# Shaping a nanobody against aspartate 1-decarboxylase

A phenylalanine ends the target chain, and in the starting model the nanobody surrounds its ring with framework and loop side chains. The target is aspartate 1-decarboxylase from Rhodospirillales. Every structure and binding outcome here is a computer prediction, not a measurement.

Target sequence: MIMRSVMAVKLHGLCVTRCELLYSGSITLPPPIMESAQLSYGDMVSIYNFNNGARYDTYVIEGSDDKTIGINGPSARLCYKGDRIVVAQYVVTDEKINPRVLFFDDQNREVEFESVF

Starting nanobody: QVKLEESGGGLVQAGGSLRLSCAASGRTESIILMGWFRQTPGKERELVAAIFWDDGSTHYADSVKGRFTISRDNAKSTVYLQMNSLKPEDTAVYYCAAVDLIGRNSYWGPGTQVTVSS

Predicted complex (target, then binder):
Amino acid sequence: MIMRSVMAVKLHGLCVTRCELLYSGSITLPPPIMESAQLSYGDMVSIYNFNNGARYDTYVIEGSDDKTIGINGPSARLCYKGDRIVVAQYVVTDEKINPRVLFFDDQNREVEFESVF
Amino acid sequence: QVKLEESGGGLVQAGGSLRLSCAASGRTESIILMGWFRQTPGKERELVAAIFWDDGSTHYADSVKGRFTISRDNAKSTVYLQMNSLKPEDTAVYYCAAVDLIGRNSYWGPGTQVTVSS
Repeated sequence: MIMRSVMAVKLHGLCVTRCELLYSGSITLPPPIMESAQLSYGDMVSIYNFNNGARYDTYVIEGSDDKTIGINGPSARLCYKGDRIVVAQYVVTDEKINPRVLFFDDQNREVEFESVF
Repeated sequence: QVKLEESGGGLVQAGGSLRLSCAASGRTESIILMGWFRQTPGKERELVAAIFWDDGSTHYADSVKGRFTISRDNAKSTVYLQMNSLKPEDTAVYYCAAVDLIGRNSYWGPGTQVTVSS
């Protein structure tokens, strides 16, 4: 039995709406996105920034509205409002799993994959 | 700014194979996603397969899973669609598409005909 780190969730193409340097390190996600992704408060995620190539880890906190994608804390130095990102969760398992991959338009609405084209 | 050109279409008997190629040229460095769509007359265009440029992960329509494979050439801005175990219902015009998410542009090729005879 070999345990492997595998991707469980990928949120593709989220648009950063807020960078808040003077907060605890985290990413703020809207509750509807967290529900669709099956992410919970405190889950560790990896952030990949398409605009500048930055890659870092942080944890999820729940937003108070349906629109805010917030990069909080020191990681705010690694983003600008409007940057496009991937949010990925990895889990350690011996099972083969199919990741949940969700796609977003530039207004952070979940869309069918075809609509990304 | 980006041009896509498909090749490899043609006529093939059921159970046969074809390999489609799509070459991207121009300002390709911001392309994050490429894929294949197909369309038959009188029907909506449907996604066949796609590949993410950042991590190489792939996505397939259920109707082609296990039969079609999308891949890319590490040295070129080219994607391929290997189509095996072809069926008459795979007959369509196949279009290559590419996405520049940062620039908010999508690009489409002119299409290549694939015809599968029974």

Numbering runs sequentially along each chain, without an antibody scheme. Every swap is in the nanobody, and each step is made on, and compared with, the best design so far.

## F52L and R104K

In CDR2, F52 rests against the target's H12, F103 and F113. In CDR3, R104 forms a salt bridge with target D106 but lies near the like-charged R84. Does this pair raise predicted affinity?

No, it reduces it. The model cannot place the variant reliably, so neither swap can be singled out.

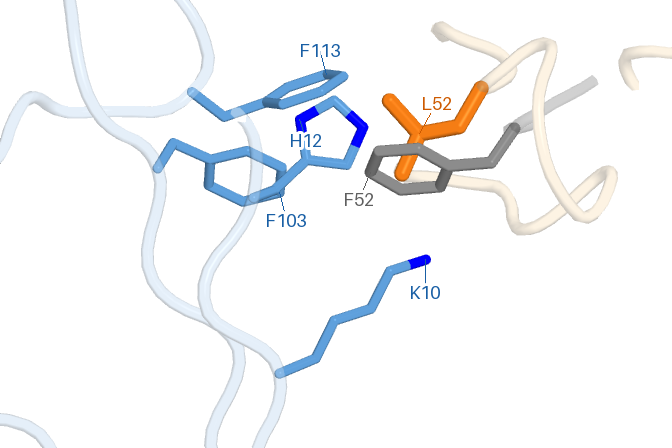
F52L near target K10, H12, F103 and F113, with the old side chain gray, the new one orange and target residues blue. Throughout, dashed lines are the polar contacts of just the one model drawn; only those that persist from model to model count as bonds in the text.

## I32N and F52L

I32 in CDR1 leans on target F50, while F52 meets target H12, F103 and F113. Do these swaps sacrifice predicted binding strength?

No, strength improves, and both carry forward. N32 only grazes F50, and L52 keeps the phenylalanine's partners. The credit cannot be divided, but position 52 apparently needs no aromatic ring.

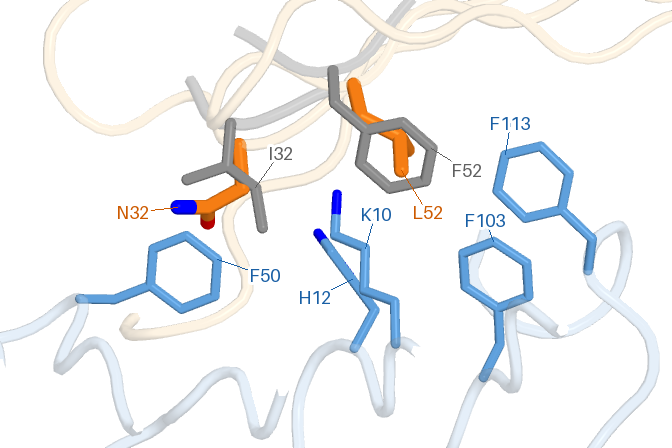
I32N and F52L with target K10, H12, F50, F103 and F113.

## L52F and L101F

L52 sits against target H12, F103 and F113. L101 in CDR3 touches target F50 and R84, hydrogen-bonding to R84 through the backbone. Does this variant lose modelled affinity?

Yes, affinity is lost. F52 keeps the same partners and F101 adds H12 and V116, but the nanobody's L33 and V99 leave V116, and its D54 loses a salt bridge to target K10. The added bulk may displace neighbours.

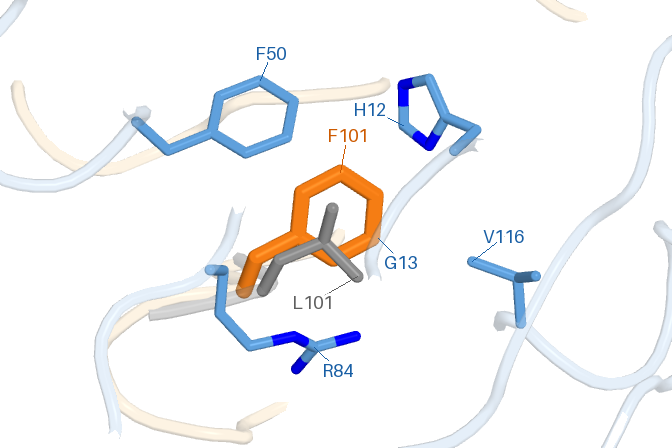
L101F among target H12, G13, F50, R84 and V116.

## D54N and D55K

Both CDR2 aspartates form salt bridges with target K10, and D54 also touches target F50. Weaker or stronger in the prediction: the binder with D54N and D55K?

Much weaker, with no dependable bound arrangement. Removing the negative charges and placing a positive one near K10 probably turns attraction into repulsion.

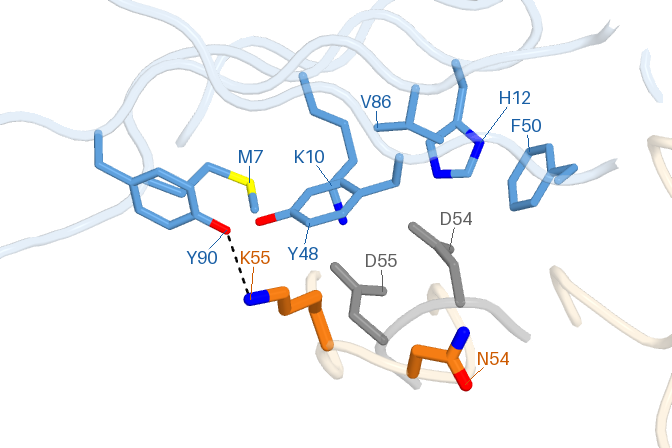
D54N and D55K near target M7, K10, H12 and F50.

## V99L

V99 in CDR3 nestles against target V116 and F117, the terminal phenylalanine. What is the expected binding outcome of V99L?

Probably diminished binding. Leucine keeps both partners, but the nanobody's L33 loses V116, suggesting that a longer side chain crowds this corner.

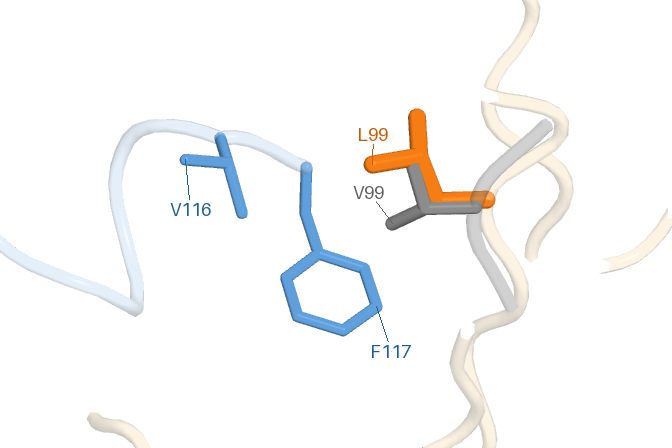
V99L beside target V116 and F117.

## L101F

L101 lies against target F50 and R84, with its backbone hydrogen bond to R84. Is L101F alone predicted to gain affinity?

No, it reduces affinity. The ring adds H12 and V116, but the hydrogen bond disappears. Target F50 gains contact with N32 and loses D54. The ring seems to shift the fit, so touching more need not help.

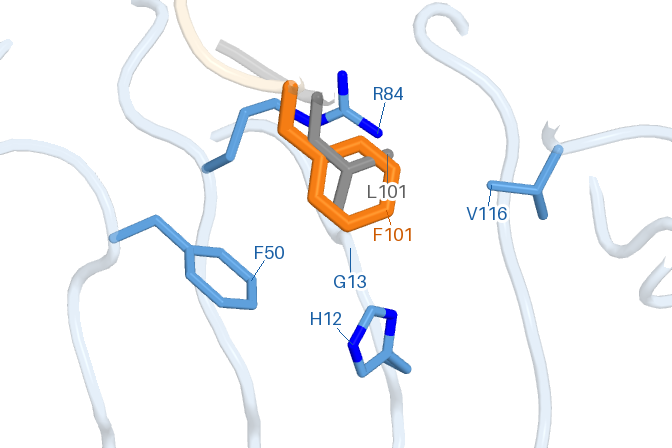
L101F with target H12, G13, F50, R84 and V116.

## N32L

N32 only brushes target F50. Does N32L sacrifice predicted strength?

Yes, a great deal, and no trustworthy pose emerges. The contacts do not explain this. Since the starting design accommodates isoleucine here, hydrophobicity alone is an unlikely cause.

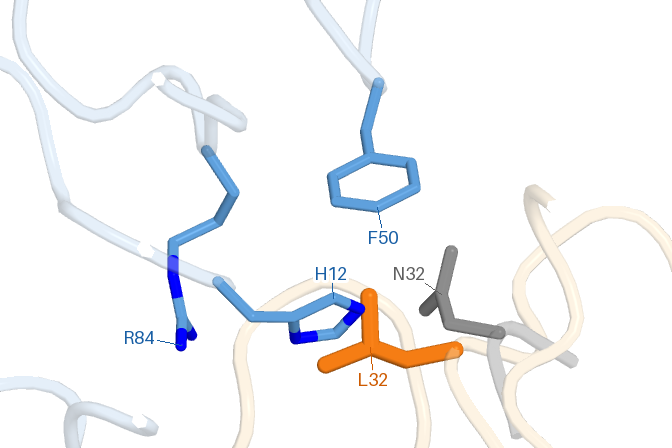
N32L near target H12, F50 and R84.

## V99A

V99 touches target V116 and F117. Does the V99A variant lose predicted affinity?

Yes, it does. Alanine reaches only F117. Elsewhere, the nanobody's W108 leaves F117, D54 leaves F50, and L101 no longer nestles against R84. With leucine also worse, valine appears to be the size that fits.

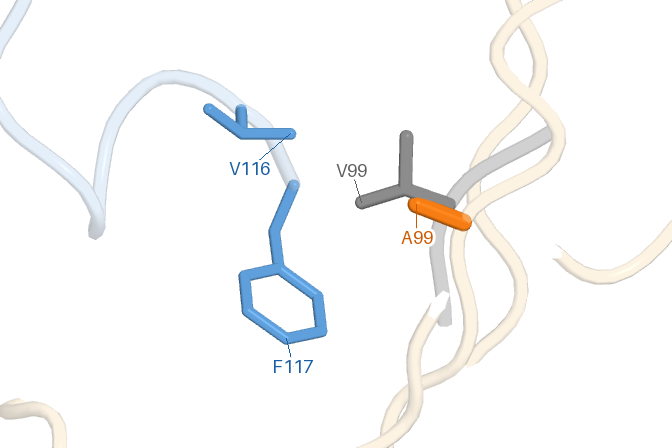
V99A beside target V116 and F117.

## L101Q

L101 contacts target F50 and R84 and hydrogen-bonds to the latter. Weaker or stronger in the model: the binder with L101Q?

Far weaker. Glutamine touches only target H12, and the nanobody's D54 also loses F50. A polar amide is probably a poor partner for F50's ring and the hydrocarbon stem of R84.

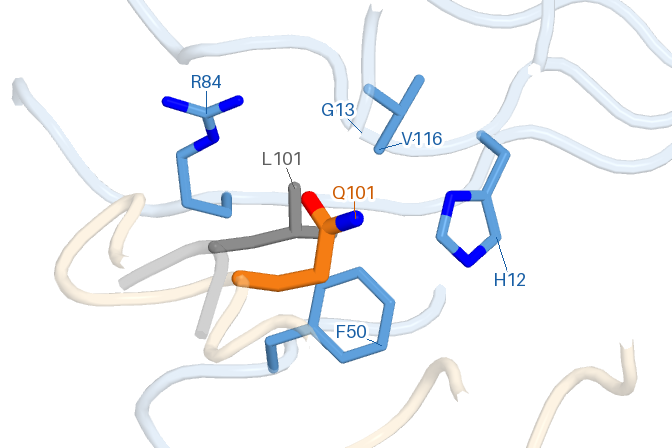
L101Q among target H12, G13, F50, R84 and V116.

## L101G and I102N

L101 covers target F50 and R84, and its CDR3 neighbour I102 covers target F50 and N51. What is the expected outcome of this pair?

Probably greatly diminished binding, and the model settles on no convincing complex. Together the swaps strip away hydrophobic cover for F50, and glycine may also loosen the loop.

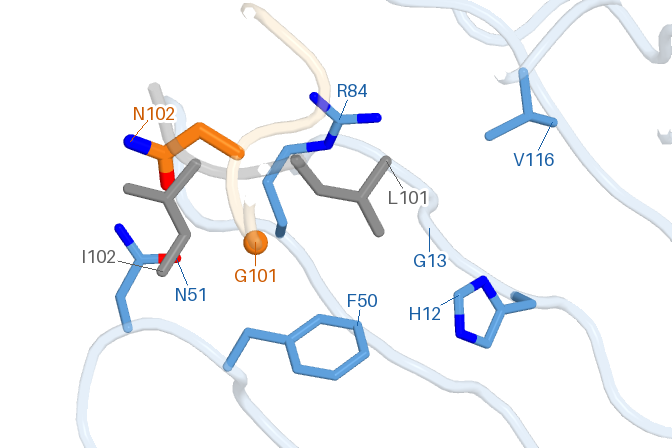
L101G and I102N laid onto the earlier design's pose, near target F50, N51 and R84.

## S57Y

S57 in CDR2 makes only glancing contact with target K10. Is S57Y a predicted gain in affinity?

Yes, affinity improves, and Y57 carries forward. Tyrosine reaches target V101, while the nanobody's L52 now meets K10. The ring probably extends the interface onto hydrophobic surface beyond serine's reach.

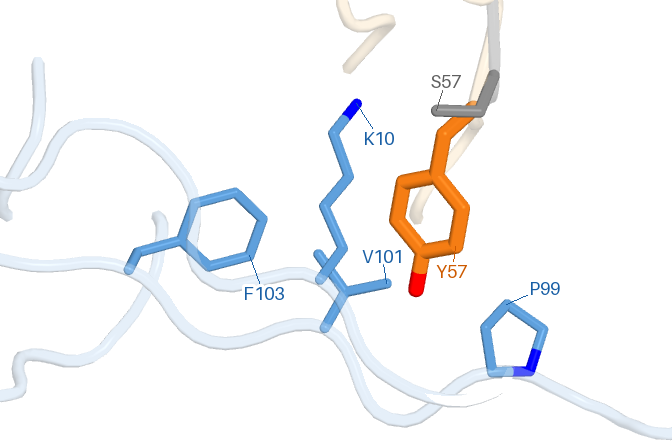
S57Y with target K10, P99, V101 and F103.

## L33M and R104K

L33 in CDR1 presses against target F113, V116 and F117, and R104 forms its salt bridge with target D106. Do these swaps sacrifice modelled strength?

Yes, strength is sacrificed. Methionine keeps leucine's partners, and lysine keeps the salt bridge but lies less snugly against D106. Both weaker variants containing R104K hint that arginine fits better, though neither isolates it.

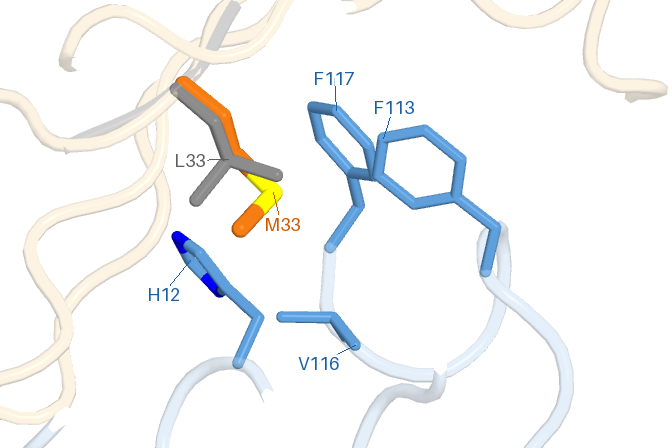
L33M with target H12, F113, V116 and F117.

## L101I

In the best design so far, L101 rests on target R84 and hydrogen-bonds to it through the backbone. Does the L101I variant lose predicted affinity?

Yes, affinity falls. Isoleucine keeps both interactions and also touches target G13 and F50, so the contacts offer no clear reason. Branching nearer the backbone may suit this loop less well.

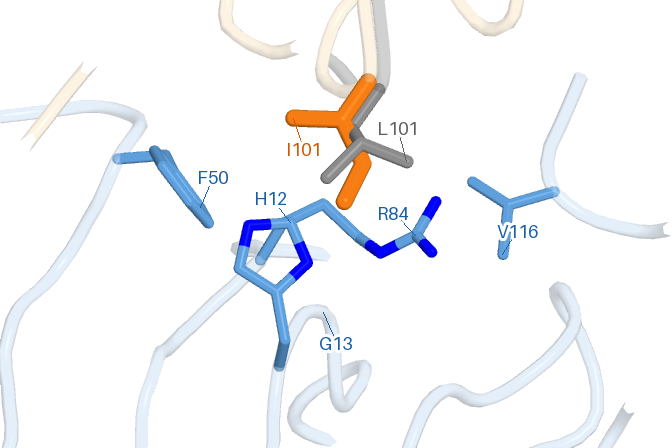
L101I among target H12, G13, F50, R84 and V116.

## D54N

D54 forms a salt bridge with target K10. Weaker or stronger, as computed: the binder with D54N alone?

Much weaker. Asparagine loses the bridge and merely skims target F50. Because it resembles aspartate in size and shape, the missing charge is the likely cause.

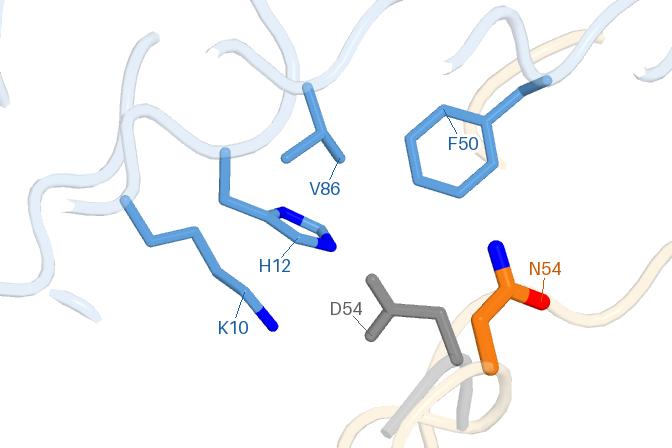
D54N with target K10, H12, F50 and V86.

## L33Y

L33 lies against target F113, V116 and F117. What is the expected binding outcome of L33Y?

Probably unchanged binding, and leucine stays. Tyrosine keeps those partners, adds F103 and H12, and hydrogen-bonds to H12. However, the nanobody's L52 and D54 lose their hold on K10, and V99 leaves V116. Gains and losses seem to cancel.

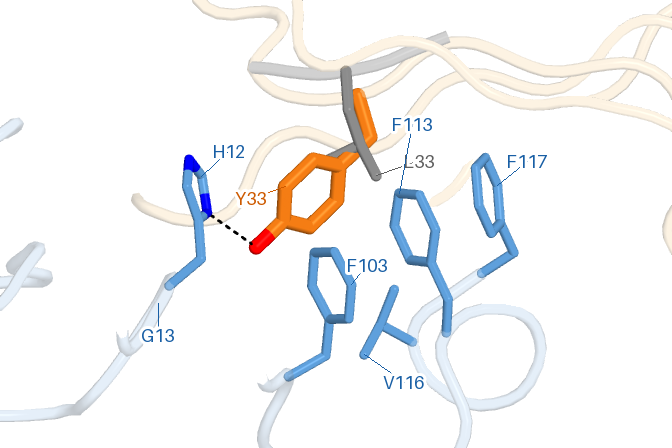
L33Y among target H12, F103, F113, V116 and F117.

## H59W

H59 in CDR2 touches target F113. Does H59W raise predicted affinity?

Yes, affinity improves, and W59 carries forward. Tryptophan stays on F113, and the nanobody's framework residue L47 gains contact with target F117. The broader, less polar ring probably covers F113 better.

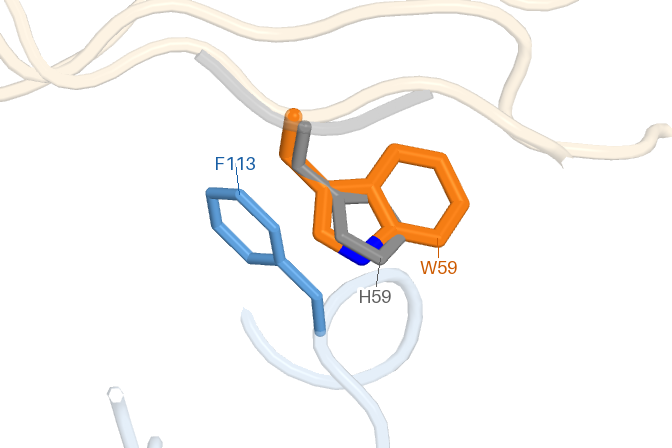
H59W beside target F113.

## D55Y

D55 forms a salt bridge with target K10. Does D55Y sacrifice predicted strength?

Yes, by a wide margin. Tyrosine touches target M7 instead, and the nanobody's L52 loses target F113. The new hydrophobic contact apparently cannot replace the charge pair.

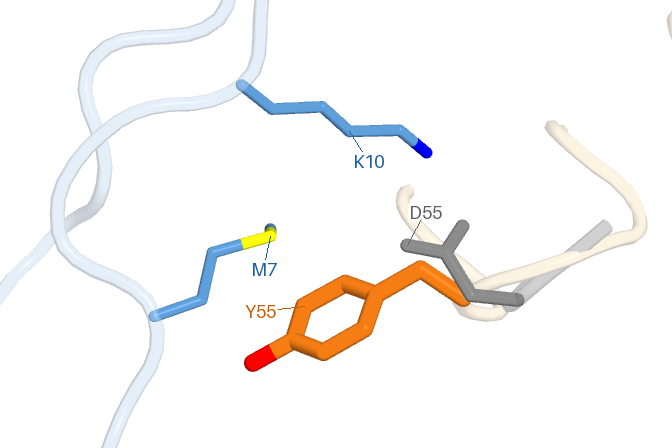
D55Y near target M7 and K10.

## The resulting design

The best design overall carries I32N, F52L, S57Y and H59W. Its predicted binding is far better than that of the start, although confidence in the modelled interface is only moderate.

Final nanobody: QVKLEESGGGLVQAGGSLRLSCAASGRTESINLMGWFRQTPGKERELVAAILWDDGYTWYADSVKGRFTISRDNAKSTVYLQMNSLKPEDTAVYYCAAVDLIGRNSYWGPGTQVTVSS

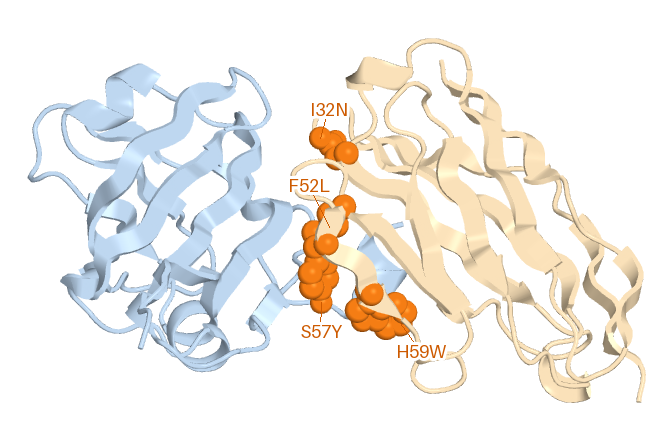
The whole final complex, with the target pale blue, the nanobody pale orange and side chains that differ from the start as orange spheres.

## What this target wants

The predictions favor hydrophobic cover over target F113, V116 and F117, supplied by the nanobody's L33, F37, L47, A50, L52, W59, A97, V99 and W108. Larger aromatics help at 57, reaching target V101, and at 59, over F113. Position 99 prefers valine to a longer or shorter side chain, and tyrosine at 33 brings no net gain.

Around target K10, the predictions favor negative charge at both nanobody positions 54 and 55. Beside target F50 and R84 they favor leucine at 101 over aromatic, polar or differently branched replacements. The nanobody's I102 adds cover for F50, and R104 pairs with target D106, though neither is tested alone.

The changes to avoid, in these models, are removing either aspartate, putting leucine in place of N32, and adding bulk that gains contacts by displacing neighbours.